Side-chain swaps in a nanobody against ribosomal protein L17

The target, 50S ribosomal protein L17 from Candidatus Nasuia deltocephalinicola: MRHYFKFRSFGSSNSYRKSLFINLCNCLIKYEFLNIGLLKAKELKIFLEPIITISKNYSNFNFKFLYKKIKNIDTIFKLFKIIGPRYVFKNGGYLKIYKNGFRKGDNSSTCIISFV

The starting nanobody: QVQLQESGGGLEQPGGSLRLSCATSGVLSGINNLGWYRQAPGKQRELVATFLSDGTKLYADFVEGRFTISRDNAKNTVYLQMNGLRPEDTAVYYCHAFLRERRTGLFYDYWGQGTQVTVSS

Predicted starting complex, target first:
Amino acid sequence: MRHYFKFRSFGSSNSYRKSLFINLCNCLIKYEFLNIGLLKAKELKIFLEPIITISKNYSNFNFKFLYKKIKNIDTIFKLFKIIGPRYVFKNGGYLKIYKNGFRKGDNSSTCIISFV
Amino acid sequence: QVQLQESGGGLEQPGGSLRLSCATSGVLSGINNLGWYRQAPGKQRELVATFLSDGTKLYADFVEGRFTISRDNAKNTVYLQMNGLRPEDTAVYYCHAFLRERRTGLFYDYWGQGTQVTVSS
């Protein structure tokens, strides 16, 4: 029981999960909205909010930091060119989750995550 | 406005070499990032190598000593020397400049049209 989370941390499913998660991050930055499960939306918000804060100020250090977090270079440059400057006067709260789990035939917790 | 023109792509065998060139023109003051990126079919565009604003170089992990970025400021040209080519290096290679416009403080980027590198399997 105690090693359940340890096994998930080291398995090939962890690498696959990270790849899928980063793809969702790139899509959210690209399209500025996603329709996904609620838990995944919460994970995206927690992950991306600090990244958006960093993208407000370009520096060699911040570029390297974002490159380590997000490999897609089009995403990184959109963050510095568009997303960061858009929210320069806002401290957090760049992303909002709209719960809509009853609008689809799937009655699971689905939602829309979008930029404010 | 900055203009970028890549050249030097082509077909190579595994273990071969190519040298890519990017001629740069236009207003180049305020460049924060100038370098090479690539995109293989069905993949996202990724860093290969770039000069940062302080003149230091950043290489992607997959390059690991095989590629060298350089530049000739007198010719306004940036180069990518590619050695030990592998089939997975097959991609369109793009030159890219990322600059801060002094008047507004906003950032702009410019992409070249790309040059195809193909490494036979």

The site was mostly helical. It combined the target's aromatic Tyr58, Phe63, Tyr67, Phe77 and Phe80 and aliphatic Ile73 and Pro85 with polar Asn60 and Asn72, acidic Asp74, and Lys64, Lys71 and Lys81. The nanobody met it with all three CDRs and part of its framework.

All structures and outcomes here came from a prediction model and may not reflect real binding. Numbering is sequential along each chain, rather than by an antibody scheme. Each trial was built on the baseline, the best design up to then.

Trial 1. With N32L, the predicted hold on the target was firmer than the starting design's. Both side chains at this CDR1 position packed against the target's Tyr58, and nonpolar leucine probably suited the ring better. The binder's Phe107 also reached target Pro85, while its Asp109 stopped packing against target Lys81 but kept their salt bridge. This became the baseline.

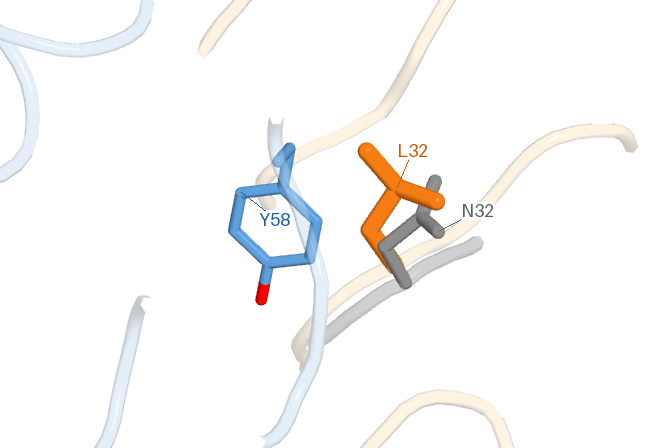
N32L beside target Tyr58, with the old side chain gray, the new one orange and target residues blue. Each close-up shows one of several predicted models, with close polar atoms joined by dashes; only those that persist from model to model count as bonds in the text.

Trial 2. N33V with L52I produced essentially unaltered predicted binding. In CDR1, Val33 traded a hydrogen bond to target Tyr58 for packing against target Phe63 and Phe77. In CDR2, Ile52 kept leucine's target partners, Asn60, Phe63 and Lys64. The binder's Asp54 gained a salt bridge while its Tyr37 lost hydrophobic packing, so gains and losses may have cancelled. Neither swap was kept.

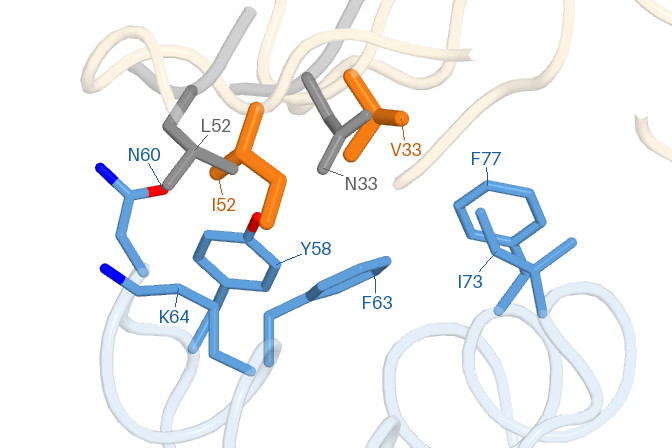
N33V and L52I with target Tyr58, Asn60, Phe63, Lys64 and Phe77.

Trial 3. F107W with D109K made for a far worse binder in the model. In CDR3, Trp107 picked up target Phe80 but lost Pro85. Lys109 had no stable contact where aspartate had paired with target Lys81. Like charges may have repelled, though the bulkier ring could also have contributed.

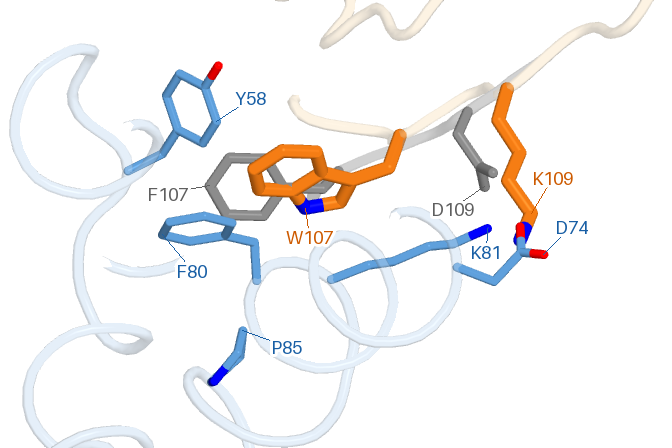
F107W and D109K with target Tyr58, Phe80, Lys81 and Pro85.

Trial 4. The affinity of L32I with N33F was estimated to be far below the baseline's. Both CDR1 positions had touched target Tyr58, one by packing and one by hydrogen bonding. The model could not place the variant reliably, so its contacts offered no explanation.

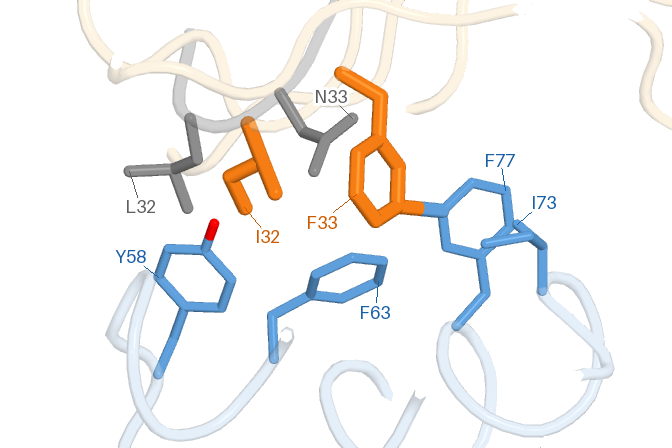
L32I and N33F with target Tyr58, Phe63, Ile73 and Phe77.

Trial 5. L32W with L52S was predicted to be a much worse binder. One swap put a large ring where leucine had met target Tyr58. The other left a small polar group where leucine had covered target Asn60, Phe63 and Lys64. Either could have spoiled the fit, and no dependable pose emerged.

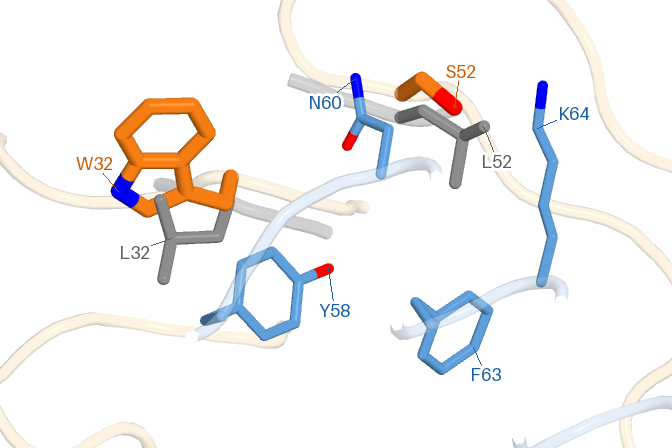
L32W and L52S laid onto the earlier pose, with target Tyr58, Asn60, Phe63 and Lys64.

Trial 6. S53N left the modelled hold neither firmer nor looser. The CDR2 serine had hydrogen-bonded to target Asn60 through both side chain and backbone. Asparagine lost the backbone bond but kept a hydrogen bond to Asn60, which apparently sufficed. The baseline stayed.

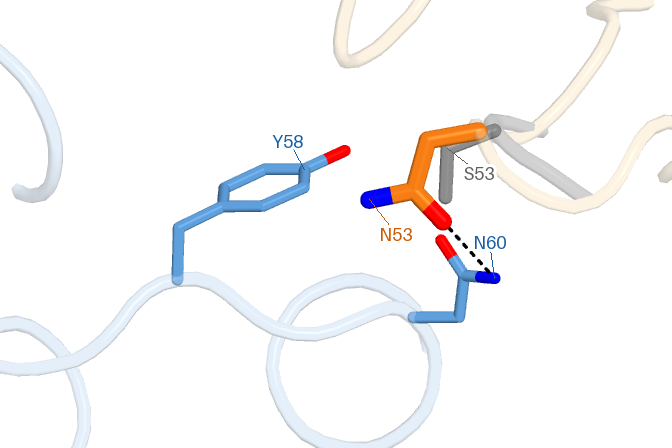
S53N near target Tyr58 and Asn60.

Trial 7. L52I with F98M produced much weaker predicted binding. Ile52 again kept leucine's partners. In CDR3, Phe98 had packed against target Tyr58, Phe77 and Phe80, whereas methionine reached only Phe77 and Lys81. The salt bridge from binder Arg45 to target Asp74 also went. Losing the ring was a plausible cause, but it was not tested alone.

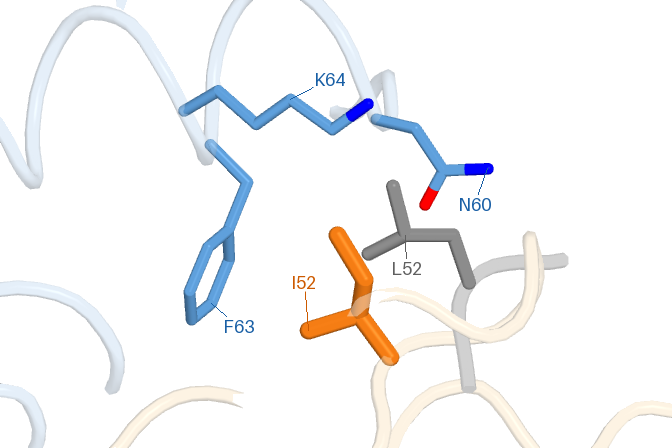
L52I with target Asn60, Phe63 and Lys64.

Trial 8. L58H made for a far worse predicted binder. The CDR2 leucine had rested against target Phe63, and with histidine the model found no convincing arrangement. This single swap suggested that a polar ring was a poor substitute at that hydrophobic contact.

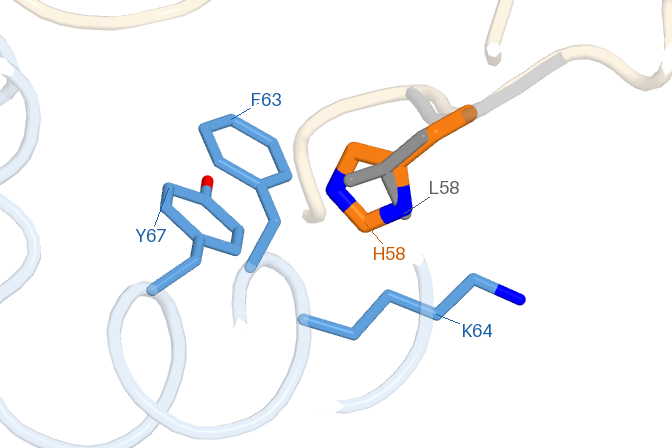
L58H laid onto the earlier pose, with target Phe63, Lys64 and Tyr67.

Trial 9. For L52R with F98W, estimated affinity fell far below the baseline's. Arginine brought positive charge to a position that had touched target Lys64, and tryptophan added bulk at the target's aromatic cluster. Repulsion or crowding was possible, but the pose was too uncertain to tell.

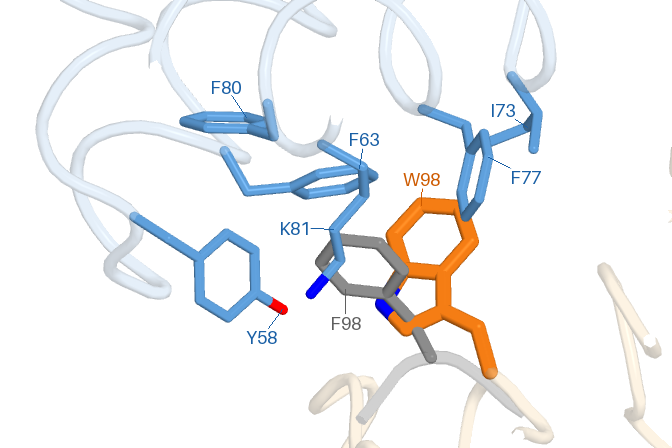
F98W with target Tyr58, Phe77, Phe80 and Lys81.

Trial 10. L34I with D109E came out as a better binder in the prediction. CDR1 position 34 had no stable target contact before or after. Glu109 kept the salt bridge to target Lys81 and, probably through its extra methylene, also packed against target Phe77. The binder's Asp61 gained a salt bridge to target Lys71, and its Phe107 reached target Phe80. An indirect contribution from Ile34 remained possible, and both swaps joined the baseline.

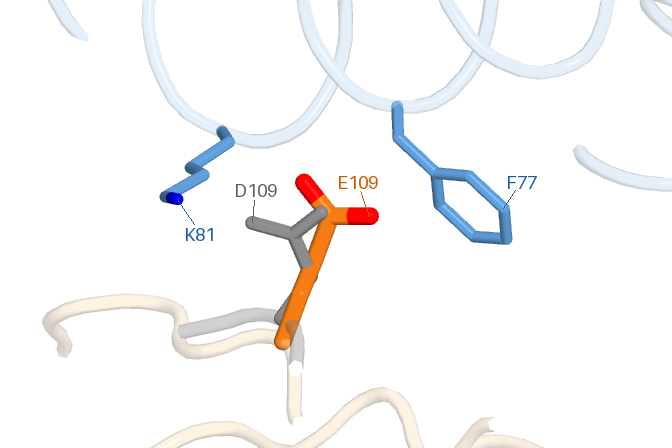
D109E with target Phe77 and Lys81.

Trial 11. With L58F and F98Y, the predicted hold was looser. The binder's Phe58 extended from target Phe63 to Lys64 and Tyr67, and its Tyr98 kept the same aromatic partners. However, its Phe107 came away from target Tyr58, Phe80 and Lys81, which may have outweighed the added packing.

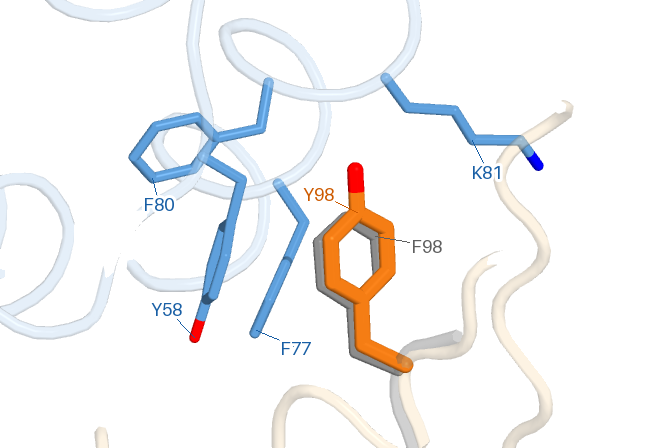
F98Y with target Tyr58, Phe77, Phe80 and Lys81.

Trial 12. L32N, a reversion, produced weaker computed binding. Asparagine still packed against target Tyr58, although the binder's Trp111 lost target Ile73. Leucine had now beaten asparagine in two backgrounds, supporting the idea that it made the better partner for that ring.

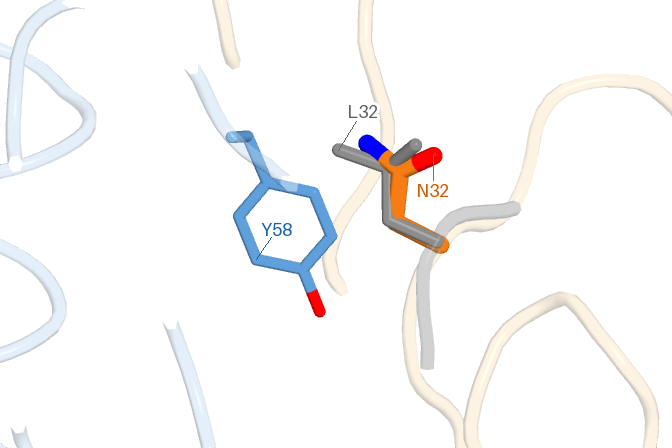
L32N beside target Tyr58.

Trial 13. L52A with L58I made for a worse binder in the model. Ala52 retained target Asn60 but could not reach Phe63 or Lys64, while binder Ile58 touched both. The salt bridge to target Lys71 also disappeared. Thinner packing in CDR2 may have contributed, though neither swap was isolated.

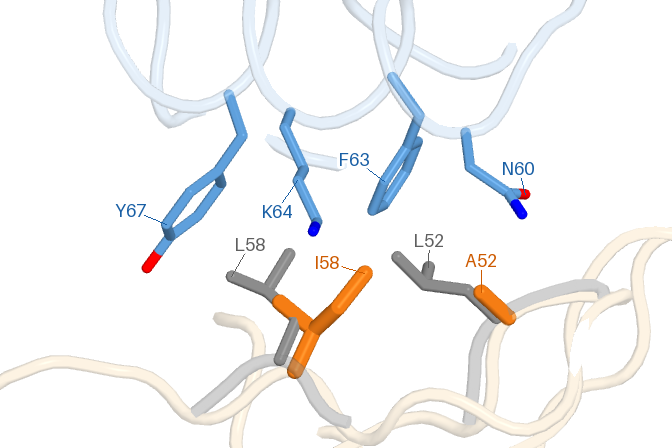
L52A and L58I with target Asn60, Phe63, Lys64 and Tyr67.

Trial 14. The affinity of L52I with E109D was estimated to be far lower than the baseline's. Ile52 lost target Asn60, and Asp109 kept its salt bridge but lost target Phe77. The binder's Phe107 and Trp111 also left target Pro85 and Ile73, respectively. These modest changes did not readily explain so large a drop.

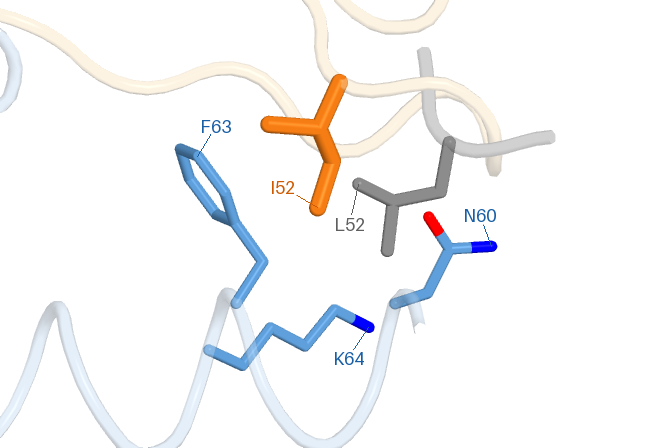
L52I with target Asn60, Phe63 and Lys64.

Trial 15. N33G with F98Q was predicted to be a much worse binder. Glycine removed the side chain that had hydrogen-bonded to target Tyr58, and glutamine put a polar amide where a ring had met the target's aromatics. No trustworthy pose was found, leaving each swap's share unknown.

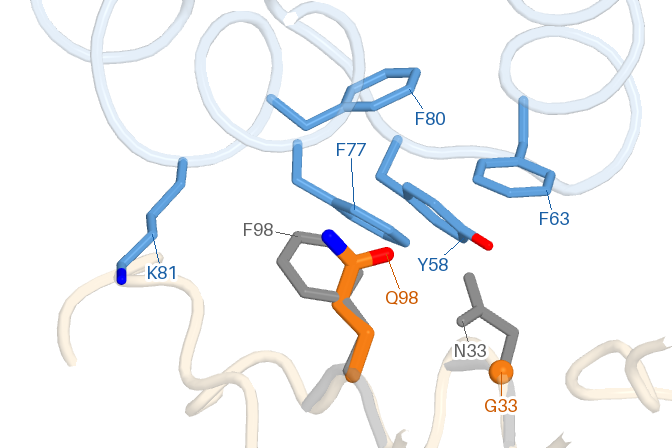
N33G and F98Q laid onto the earlier pose, with target Tyr58, Phe77 and Phe80.

Trial 16. With N33D and F98Y, the modelled hold was far looser. Asp33 kept the hydrogen bond to target Tyr58 and added Phe77 packing and a Lys81 salt bridge. But the pose shifted: Tyr98 lost target Phe77 and Phe80, and the binder's Tyr37 lost target Ile73 and Phe77. The new charge pair apparently could not offset the disrupted packing.

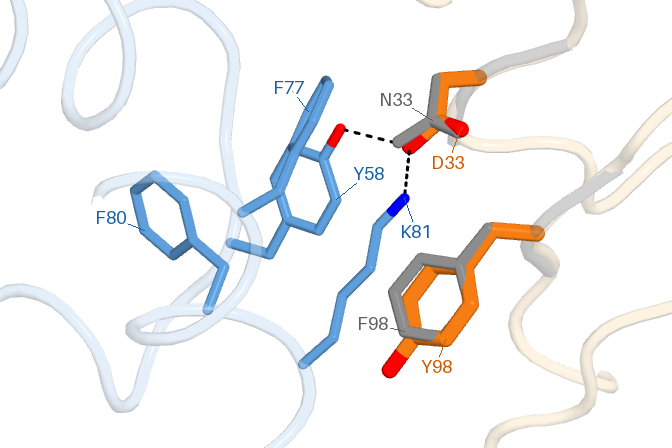
N33D and F98Y with target Tyr58, Phe77, Phe80 and Lys81, the old binder laid onto the new pose.

Trial 17. S53N with E109Q left predicted binding about unaltered. Asn53 again hydrogen-bonded to target Asn60. Neutral Gln109 gave up the salt bridge to target Lys81 and only grazed Phe77, suggesting that this charge pair was dispensable here. Neither swap was kept.

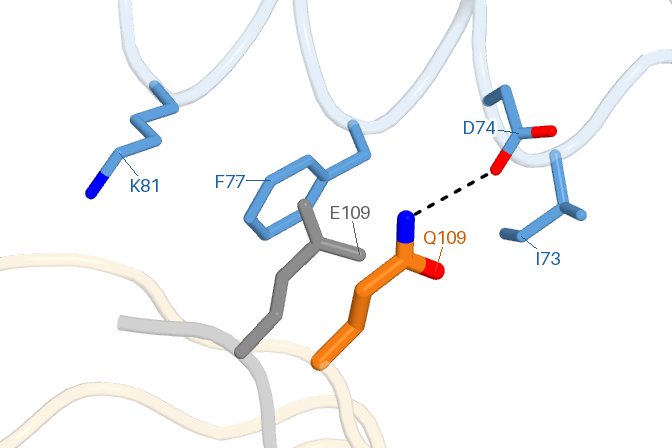
E109Q with target Phe77 and Lys81.

Trial 18. N33I made for a worse predicted binder. Isoleucine replaced the hydrogen bond to target Tyr58 with packing against Tyr58, Phe63 and Phe77. Meanwhile the binder's Tyr37 lost target Phe77, its Gln44 lost the hydrogen bond to target Asn72, and its Ser53 lost the backbone bond to target Asn60. The local gain seemed to come at a cost elsewhere.

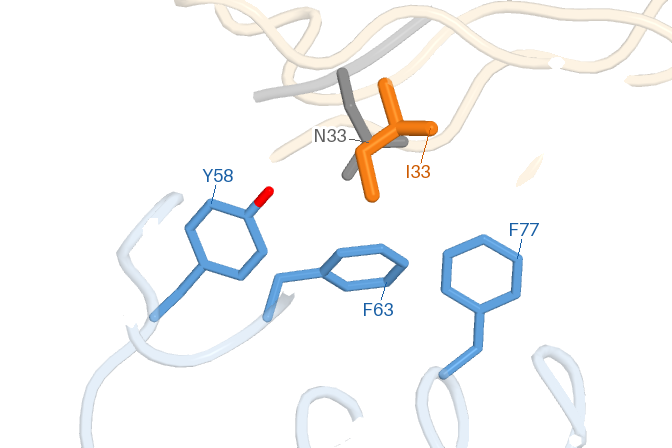
N33I with target Tyr58, Phe63 and Phe77.

Trial 19. The affinity of N33F was estimated to be close to the baseline's, and it was not kept. Phenylalanine gave up the hydrogen bond and packed against target Tyr58, Phe63, Ile73 and Phe77. The binder's Tyr37 moved from Ile73 and Phe77 to target Asp74, so packing was seemingly redistributed. This tolerance suggested that trial 4's drop involved L32I or the pairing, although the baseline had since changed.

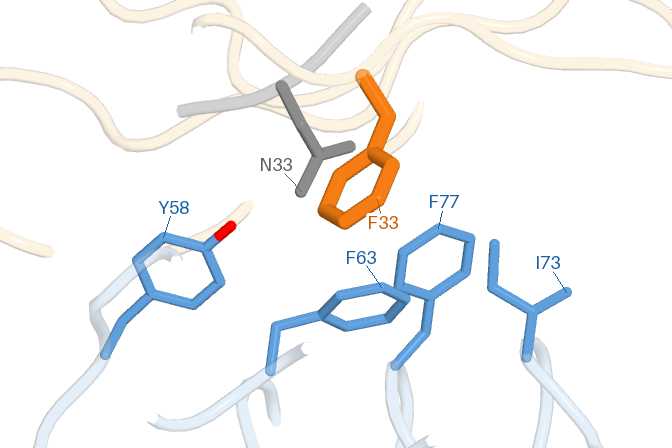
N33F with target Tyr58, Phe63, Ile73 and Phe77.

The best design came from trial 10 and carried N32L, L34I and D109E. It was predicted to bind better than the start, with a confidently modelled interface: QVQLQESGGGLEQPGGSLRLSCATSGVLSGILNIGWYRQAPGKQRELVATFLSDGTKLYADFVEGRFTISRDNAKNTVYLQMNGLRPEDTAVYYCHAFLRERRTGLFYEYWGQGTQVTVSS

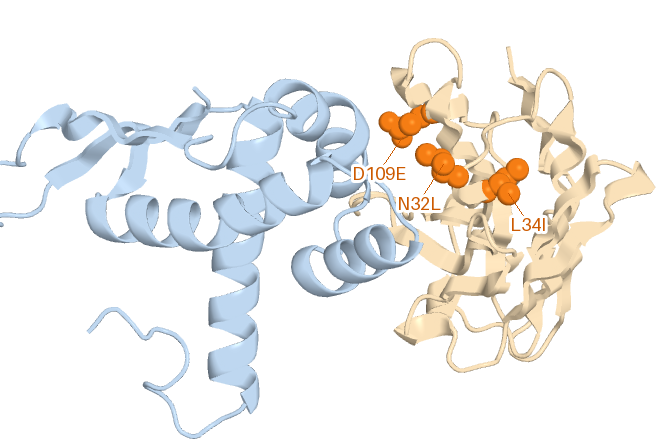
The whole final complex, with the target pale blue, the binder pale orange and side chains that differ from the start as orange spheres.

The predictions favored well-fitted nonpolar side chains on the target's aromatics. Leucine at binder position 32 suited target Tyr58. Phenylalanines at 98 and 107 together covered target Tyr58, Phe77 and Phe80, and leucines at 52 and 58 covered target Phe63. Every variant that changed binder position 58, 98 or 107 fared worse, though most carried a second swap. In the framework, Tyr37, Leu47 and Trp111 supplied further packing against target Tyr67, Ile73 and Phe77.

The polar positions appeared more flexible. Binder position 53 accepted serine or asparagine opposite target Asn60. Position 109 had glutamate opposite target Lys81 in the best design, but tolerated glutamine. Asparagine at 33 was never bettered. The best design also paired its Arg45 and Asp61 with target Asp74 and Lys71, though neither position was varied.

The predictions argued against histidine at binder position 58 and, less cleanly, against small residues at 52, non-aromatic ones at 98, and positive charges facing the target's lysines. They also gave no advantage to extra hydrophobic contacts at 33, which came at the expense of existing framework contacts.